# Nanobody substitutions against a Streptomycetaceae DUF7848 domain-containing protein

This site on the DUF7848 domain-containing protein from Streptomycetaceae posed a mixed chemical problem. Its strands displayed nonpolar leucine and valine side chains, while the neighbouring loop exposed glutamines and backbone groups, which need hydrogen-bond partners once water is displaced. All structures and changes in binding described here came from computation, not experiment.

Target sequence: MGLTRRYRHMNWTATPDLEPDAPPTLHLFQCNGENEQGILCGQQSAAGEDFEAARGWSFQHLQTNPDHRSYSHVLSRPWRMLPEIEPGPEPIVPLSDTAHG

Starting nanobody: EVQLVESGGGLVQPGGSLRLSCAASGFPIFMSAMSWVRQAPGKGLEWIGVIYVLGNTNYNPSLKSLVTISRDNSKNTLYLQMNSLRAEDTATYYCARNAAGSDSSDVAGLDIWGQGTTVTVSS

Predicted starting complex, target first:
Amino acid sequence: MGLTRRYRHMNWTATPDLEPDAPPTLHLFQCNGENEQGILCGQQSAAGEDFEAARGWSFQHLQTNPDHRSYSHVLSRPWRMLPEIEPGPEPIVPLSDTAHG
Amino acid sequence: EVQLVESGGGLVQPGGSLRLSCAASGFPIFMSAMSWVRQAPGKGLEWIGVIYVLGNTNYNPSLKSLVTISRDNSKNTLYLQMNSLRAEDTATYYCARNAAGSDSSDVAGLDIWGQGTTVTVSS
């Protein structure tokens, strides 16, 4: 008897992990420029929760390395899959204030 | 607390192979460039190589044919594979984290160090 078809109707939601012990979203930028010998620069910002601080490092690095123009933005964002146990009620949106695009 | 712990050192015969491990805690290893360094008895520090965040590697040219750096992000662990070992490869081997904004080929740019694991190559 292979009657697990009811499990196929379970709905799942993927969401950023909001549990109190979840690791934070981290951001960094890495320089992909090369030195005169063709060796990757590889310098990077600190990994941190502040995207703008990580991105800001790239501008500072460019000021002293003006031909290093290629960078990678790297991030780690924890996610969680949750079963839908109780669908929430439909949100009540005041439509008189939503006549904007 | 940020910590690096090396393991896998020991006695090995010339021509042998050895893989060292470096377990990291307190930070995700895949979000930092990571390096290996060694120090032979009575000598200075010698940079071995680096693995960058995106997985590219760069090696000390004199050691390039003997070593391979890899990592396993699910175990938060860095590895150094060494092949065709010679007596001159006897040393204490350290893993280290590259500081943000530093040149990865310079030991001065390494901000967190392990305590080291000793490799002895002897017949």

Residues were numbered sequentially along each chain, without an antibody scheme. Initially, the binder's CDR1 touched both the strands and the loop, CDR2 lay against target Leu28, Gln30, Leu40, Gly42 and Val74, and CDR3 followed target Gln44 to Ala46. Every substitution was in the binder, and each mutant was built from and compared with the current lead, at first the starting nanobody.

## Met31→Phe

Met31→Phe in CDR1 gave a poorer predicted binder. Methionine had nestled among target Leu26, Leu28, Ala47 and Ser76, with a backbone hydrogen bond to Gln44. The mutant could not be placed reliably on the target. Both side chains are hydrophobic, but a rigid ring probably fitted this space less well than a flexible chain.

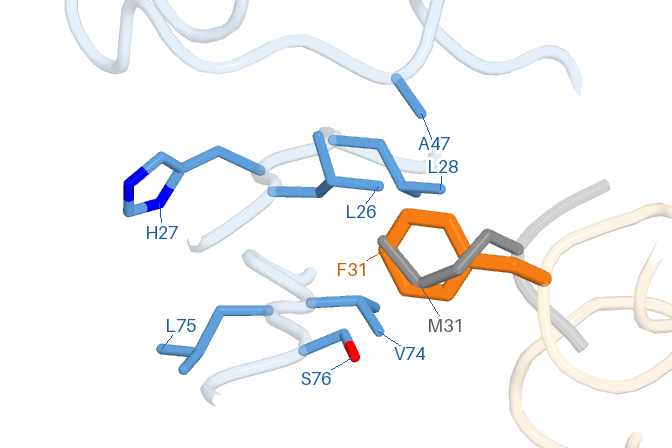
Met31→Phe near target Leu26, Leu28, Ala47 and Ser76, with the old side chain gray, the new one orange and target residues blue. In every panel, a dashed line is a polar contact in that particular model; some don't hold up in repeat predictions, and the text doesn't count them.

## Tyr52→Asn

With Tyr52→Asn in CDR2, the nanobody was a poorer predicted binder. Tyrosine had rested against target Leu40 and Gly42, whereas asparagine yielded no dependable binding geometry. A short amide probably could not cover the flat patch that a glycine leaves exposed.

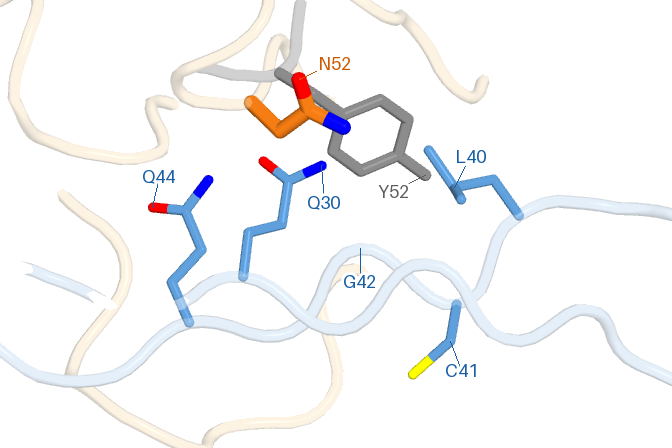
Tyr52→Asn beside target Leu40, Cys41 and Gly42.

## Ala33→Leu

The CDR1 substitution Ala33→Leu also made a poorer predicted binder. Alanine had formed a backbone hydrogen bond to target Gln44, and the mutant's placement was uncertain. Leucine offers the same backbone groups, so its bulk may have prevented the close approach that this bond required.

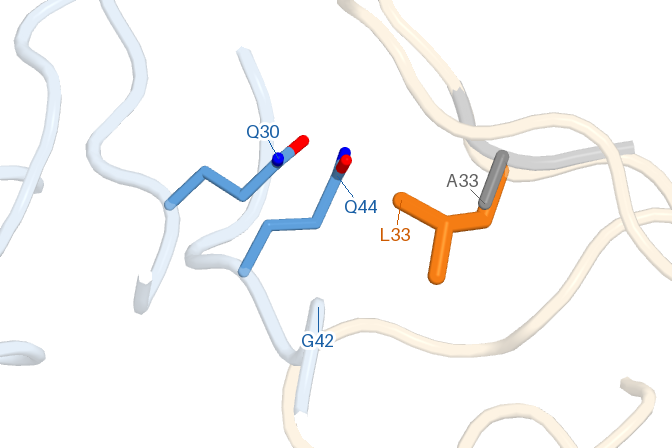
Ala33→Leu with target Gln30, Gly42 and Gln44.

## Ser32→Tyr

Ser32→Tyr in CDR1 left predicted binding about the same and was not kept. Serine had only grazed target Gln44, while tyrosine reached Ala47. Contact with so small a side chain perhaps buried too little surface to matter.

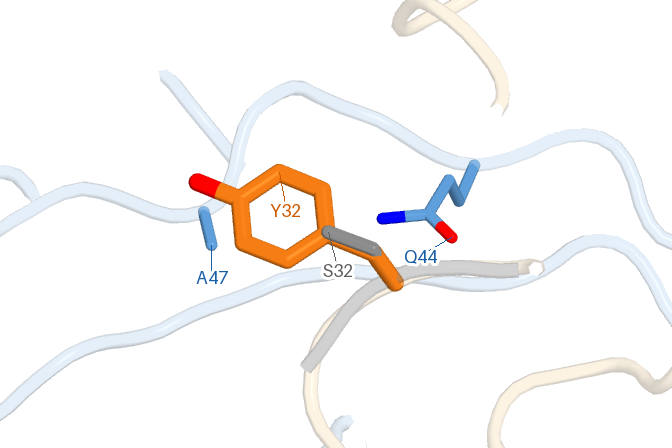
Ser32→Tyr near target Gln44 and Ala47.

## Pro28→Lys

The Pro28→Lys mutant, altered in CDR1, was a poorer predicted binder. Proline had made only marginal contact with target Leu26, and the mutant had no well-defined complex, so the contacts explained little. Proline's restricted backbone may have helped to shape CDR1.

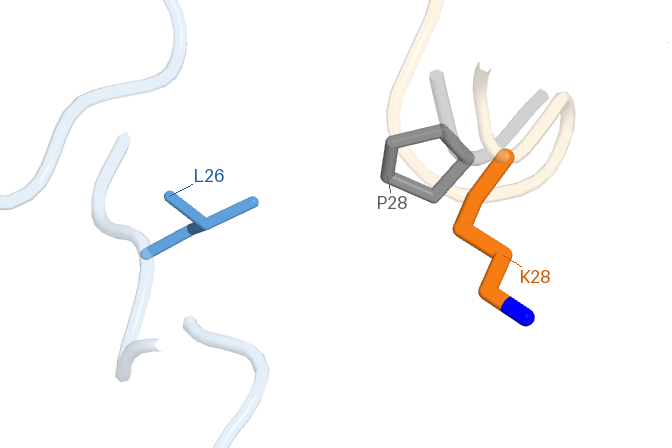
Pro28→Lys beside target Leu26.

## Asn56→Gln

Asn56→Gln in CDR2 produced a better predicted binder, which became the current lead. Both amides lay against target Leu40, so no new partner accounted for the gain. Glutamine's extra methylene may have let it settle more comfortably on the leucine.

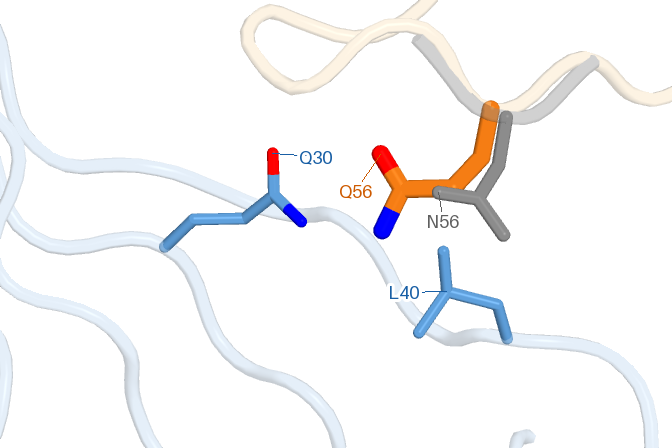
Asn56→Gln with target Gln30 and Leu40.

## Gly101→Ile

Gly101→Ile in CDR3 resulted in a far poorer predicted binder. Glycine had shared a backbone-to-backbone hydrogen bond with target Gln44, but with isoleucine no trustworthy arrangement emerged. Glycine lets two main chains approach closely and adopts angles that a β-branched residue resists, and either property could have mattered here.

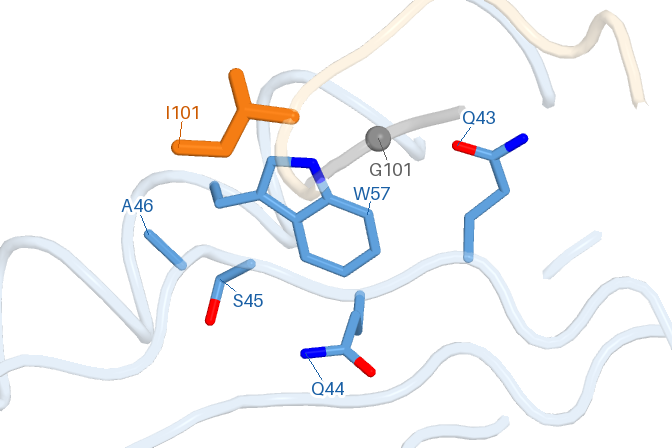
Gly101→Ile among target Gln43, Gln44, Ser45, Ala46 and Trp57.

## Ala100→Pro

After Ala100→Pro in CDR3, predicted binding was essentially unchanged, and the current lead stayed. Proline touched target Ser45 and Ala46 just as alanine had. The position apparently accepted a compact nonpolar ring and the backbone restriction that came with it.

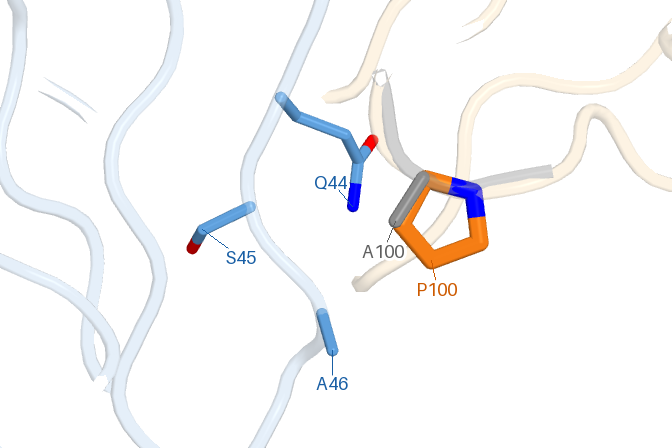
Ala100→Pro beside target Ser45 and Ala46.

## Ser32→Asn

Ser32→Asn in CDR1 made no appreciable difference to predicted binding and was set aside. Like serine, asparagine merely brushed target Gln44. Together with the tyrosine result, this suggested a tolerant position between two more demanding neighbours.

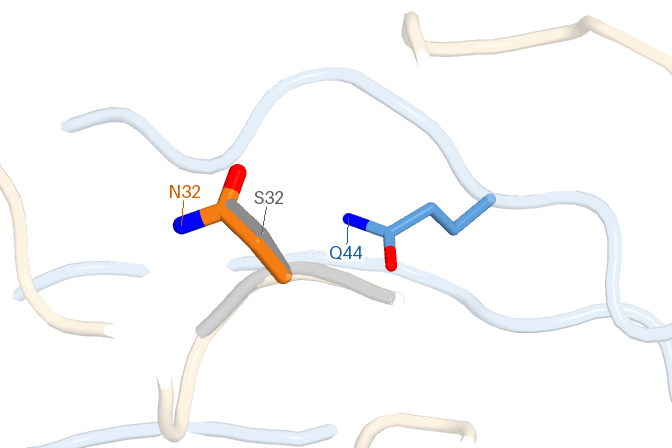
Ser32→Asn near target Gln44.

## Ala100→Asn

A poorer predicted binder came from Ala100→Asn in CDR3. Contact with target Ser45 and Ala46 persisted, so no lost partner explained the decline. Unlike alanine or proline, asparagine may have paid to shed water from a polar side chain without gaining a hydrogen bond.

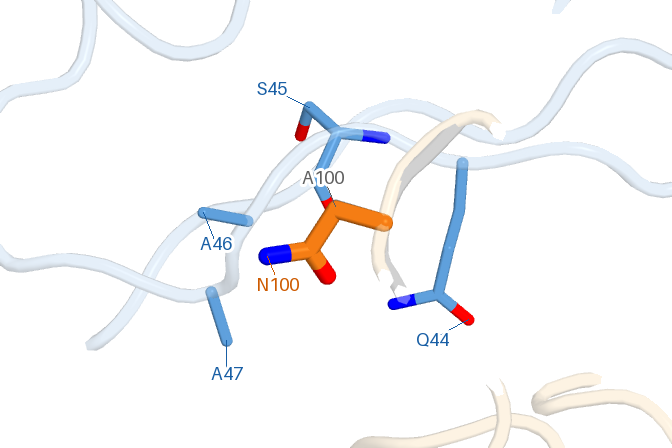
Ala100→Asn with target Ser45, Ala46 and Ala47.

## Phe30→Leu, Tyr52→Asn, Ser102→Phe and Ser104→Gly

Combining Phe30→Leu in CDR1, Tyr52→Asn in CDR2, and Ser102→Phe and Ser104→Gly in CDR3 gave a far poorer predicted binder. Phenylalanine had met target Ser76, and tyrosine had covered Leu40 and Gly42. Binder Ser102 had skimmed target Gln43, while Ser104 had no consistent partner. The mutant's contacts could not be established. Tyr52→Asn had been unfavorable alone and probably contributed, but the shares of the four were unresolved.

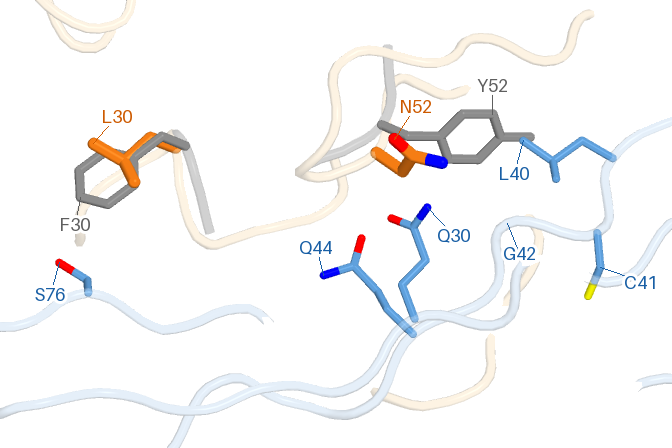
Tyr52→Asn and Phe30→Leu with target Leu40, Gly42 and Ser76.

## Pro28→His, Tyr52→Val, Gln56→Leu and Asp103→Ser

The mutant carrying Pro28→His, Tyr52→Val, Gln56→Leu and Asp103→Ser, spread over all three CDRs, was a much poorer predicted binder. In the current lead, the proline leaned on target Leu26, the tyrosine on Leu40 and Gly42, and the glutamine on Leu40, while the aspartate scarcely reached Gln43. No reliable complex was found afterward. Losing the proline and the aromatic ring echoed earlier setbacks, although no substitution was isolated.

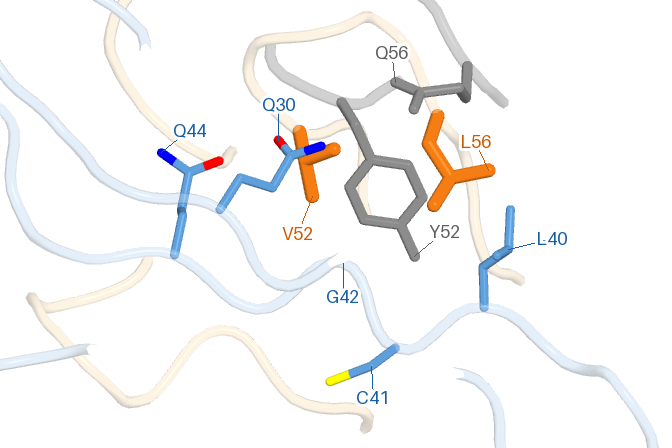
Tyr52→Val and Gln56→Leu near target Gln30, Leu40 and Gly42.

## Phe30→Arg, Ser102→Gly, Ser104→Thr and Ala108→Asp

Phe30→Arg in CDR1, with Ser102→Gly, Ser104→Thr and Ala108→Asp in CDR3, gave a comparable predicted binder that was not adopted. Arginine hydrogen-bonded to target Ser76, where phenylalanine had simply packed. Threonine, replacing a serine with no steady partner, hydrogen-bonded to the backbone of target Cys41 and lay against Gln43. Binder position 102 still grazed target Gln43, and position 108 remained unengaged. Binder Tyr52 also gained a hydrogen bond to the backbone of target Leu40. The added bonds may have only repaid the cost of displacing water, or been offset by other changes.

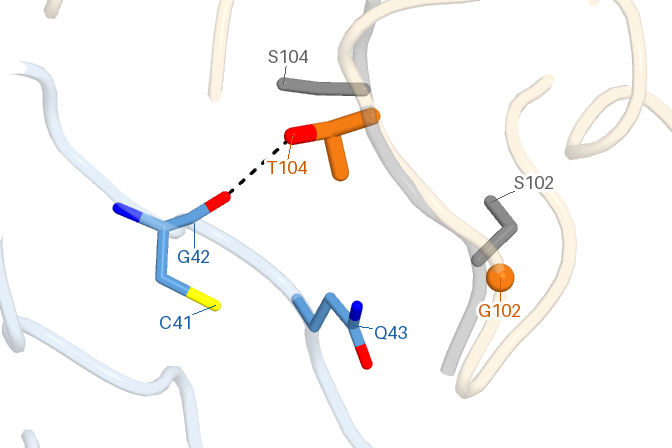
Ser104→Thr and Ser102→Gly beside target Cys41, Gly42 and Gln43.

## Met31→Gln

Met31→Gln in CDR1 made the nanobody a poorer predicted binder. Glutamine kept the backbone hydrogen bond to target Gln44 and the contact with Ala47, but lost Leu26, Leu28 and Ser76. Binder Phe30 also came away from target Ser76. Glutamine resembles methionine in length but is polar, so this result and the phenylalanine mutant suggested a need for both nonpolar character and a pliable shape.

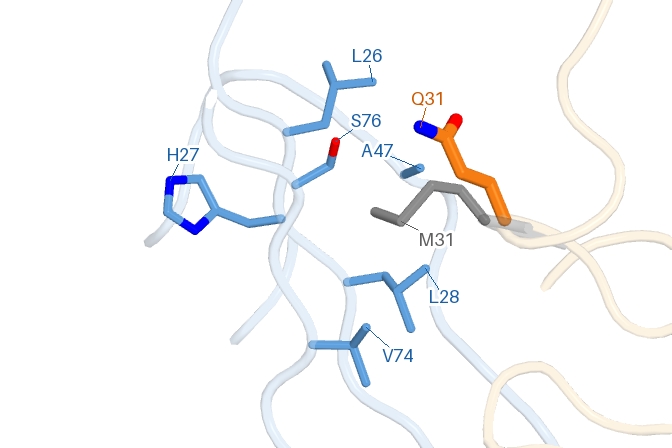
Met31→Gln among target Leu26, Leu28, Ala47 and Ser76.

## Tyr52→Phe

With Tyr52→Phe in CDR2, the mutant was a better predicted binder and became the current lead, retaining Gln56. The ring still covered target Leu40 and Gly42, and only the hydroxyl had gone. That group may have been costly to bury beside the leucine. The asparagine and valine mutants were consistent with the ring being the useful part.

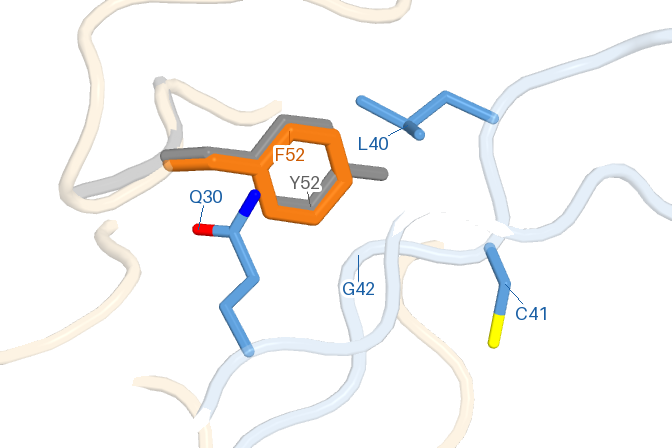
Tyr52→Phe beside target Leu40, Cys41 and Gly42.

## Asn58→Phe

Asn58→Phe in CDR2 yielded a far poorer predicted binder. In the current lead, asparagine touched target Ile39 and hydrogen-bonded to the backbone of Leu40. The mutant could not be positioned with confidence. Despite those hydrophobic neighbours, the spot probably called for a small polar group, and a phenyl ring could not supply that bond.

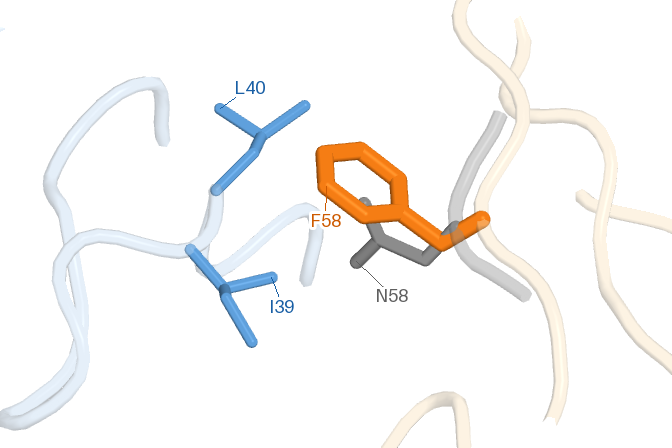
Asn58→Phe near target Ile39 and Leu40.

## Phe52→Tyr, Gln56→Asn, Asn58→Gln and Ala108→Ser

Together, Phe52→Tyr, Gln56→Asn and Asn58→Gln in CDR2 and Ala108→Ser in CDR3 made a much poorer predicted binder. Tyrosine still covered target Leu40 and Gly42, but binder Asn56 now hardly reached that leucine. Binder Gln58 kept contact with target Ile39 and lost the hydrogen bond to Leu40, perhaps because its amide extended too far. Binder position 108 again had no regular partner. Two favorable substitutions were reversed at once, so the lost bond could not take all the blame.

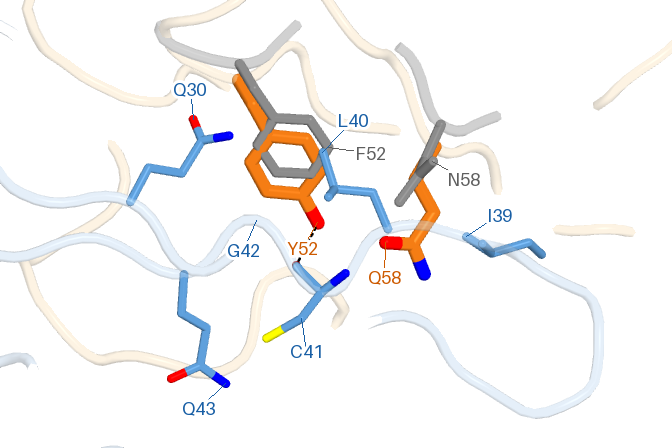
Phe52→Tyr and Asn58→Gln with target Ile39, Leu40 and Gly42.

## Ser32→Asn, Ala100→Pro, Ser102→Gly and Ser104→Thr

Ser32→Asn in CDR1, joined by Ala100→Pro, Ser102→Gly and Ser104→Thr in CDR3, gave a better predicted binder, and all four were kept. Like the residues they replaced, asparagine brushed target Gln44, proline rested on Ala46 and glycine grazed Gln43. Threonine turned a faint contact with target Cys41 into a hydrogen bond to its backbone, and also packed against Gln43. That was a plausible source of the gain, but the same contacts had appeared earlier in a neutral mutant, so the credit belonged to the combination.

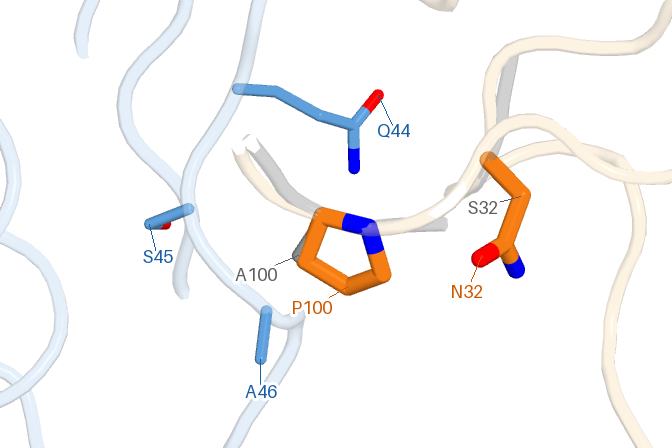
Ala100→Pro and Ser32→Asn near target Gln44, Ser45 and Ala46.

## The substitutions carried forward

This last mutant was the best design overall and a far better predicted binder than the starting nanobody, with a confidently modelled interface. It carried Ser32→Asn, Tyr52→Phe, Asn56→Gln, Ala100→Pro, Ser102→Gly and Ser104→Thr.

Final sequence: EVQLVESGGGLVQPGGSLRLSCAASGFPIFMNAMSWVRQAPGKGLEWIGVIFVLGQTNYNPSLKSLVTISRDNSKNTLYLQMNSLRAEDTATYYCARNAPGGDTSDVAGLDIWGQGTTVTVSS

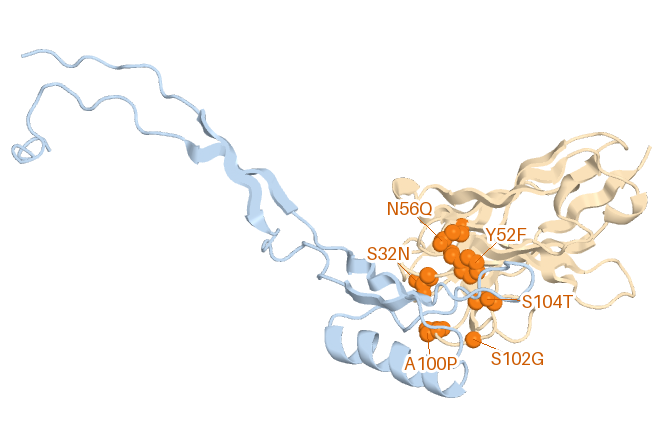
The whole final complex, with the target pale blue, the binder pale orange and side chains that differ from the start as orange spheres.

## What this target wanted from a binder

The predictions favored nonpolar cover for the target's strands, supplied by flexible binder Met31 over target Leu26 and Leu28, alongside binder Val53 and Leu54, which were never varied. Around target Leu40 and Gly42, they preferred a ring without a hydroxyl at binder position 52 and glutamine over asparagine at 56.

Along the target's loop, they favored small residues making close hydrogen bonds. Binder Ala33 and Gly101 met target Gln44 through their backbones, while binder Asn58 and Thr104 bonded to the backbones of target Leu40 and Cys41, with threonine supported only in combination. Binder position 100 suited alanine or proline, and position 32 tolerated both replacements tried.

The predictions argued against bulk at binder positions 33 and 101, a rigid ring or polar amide at 31, an amide at 100, and giving up Pro28, Asn58 or the ring at 52.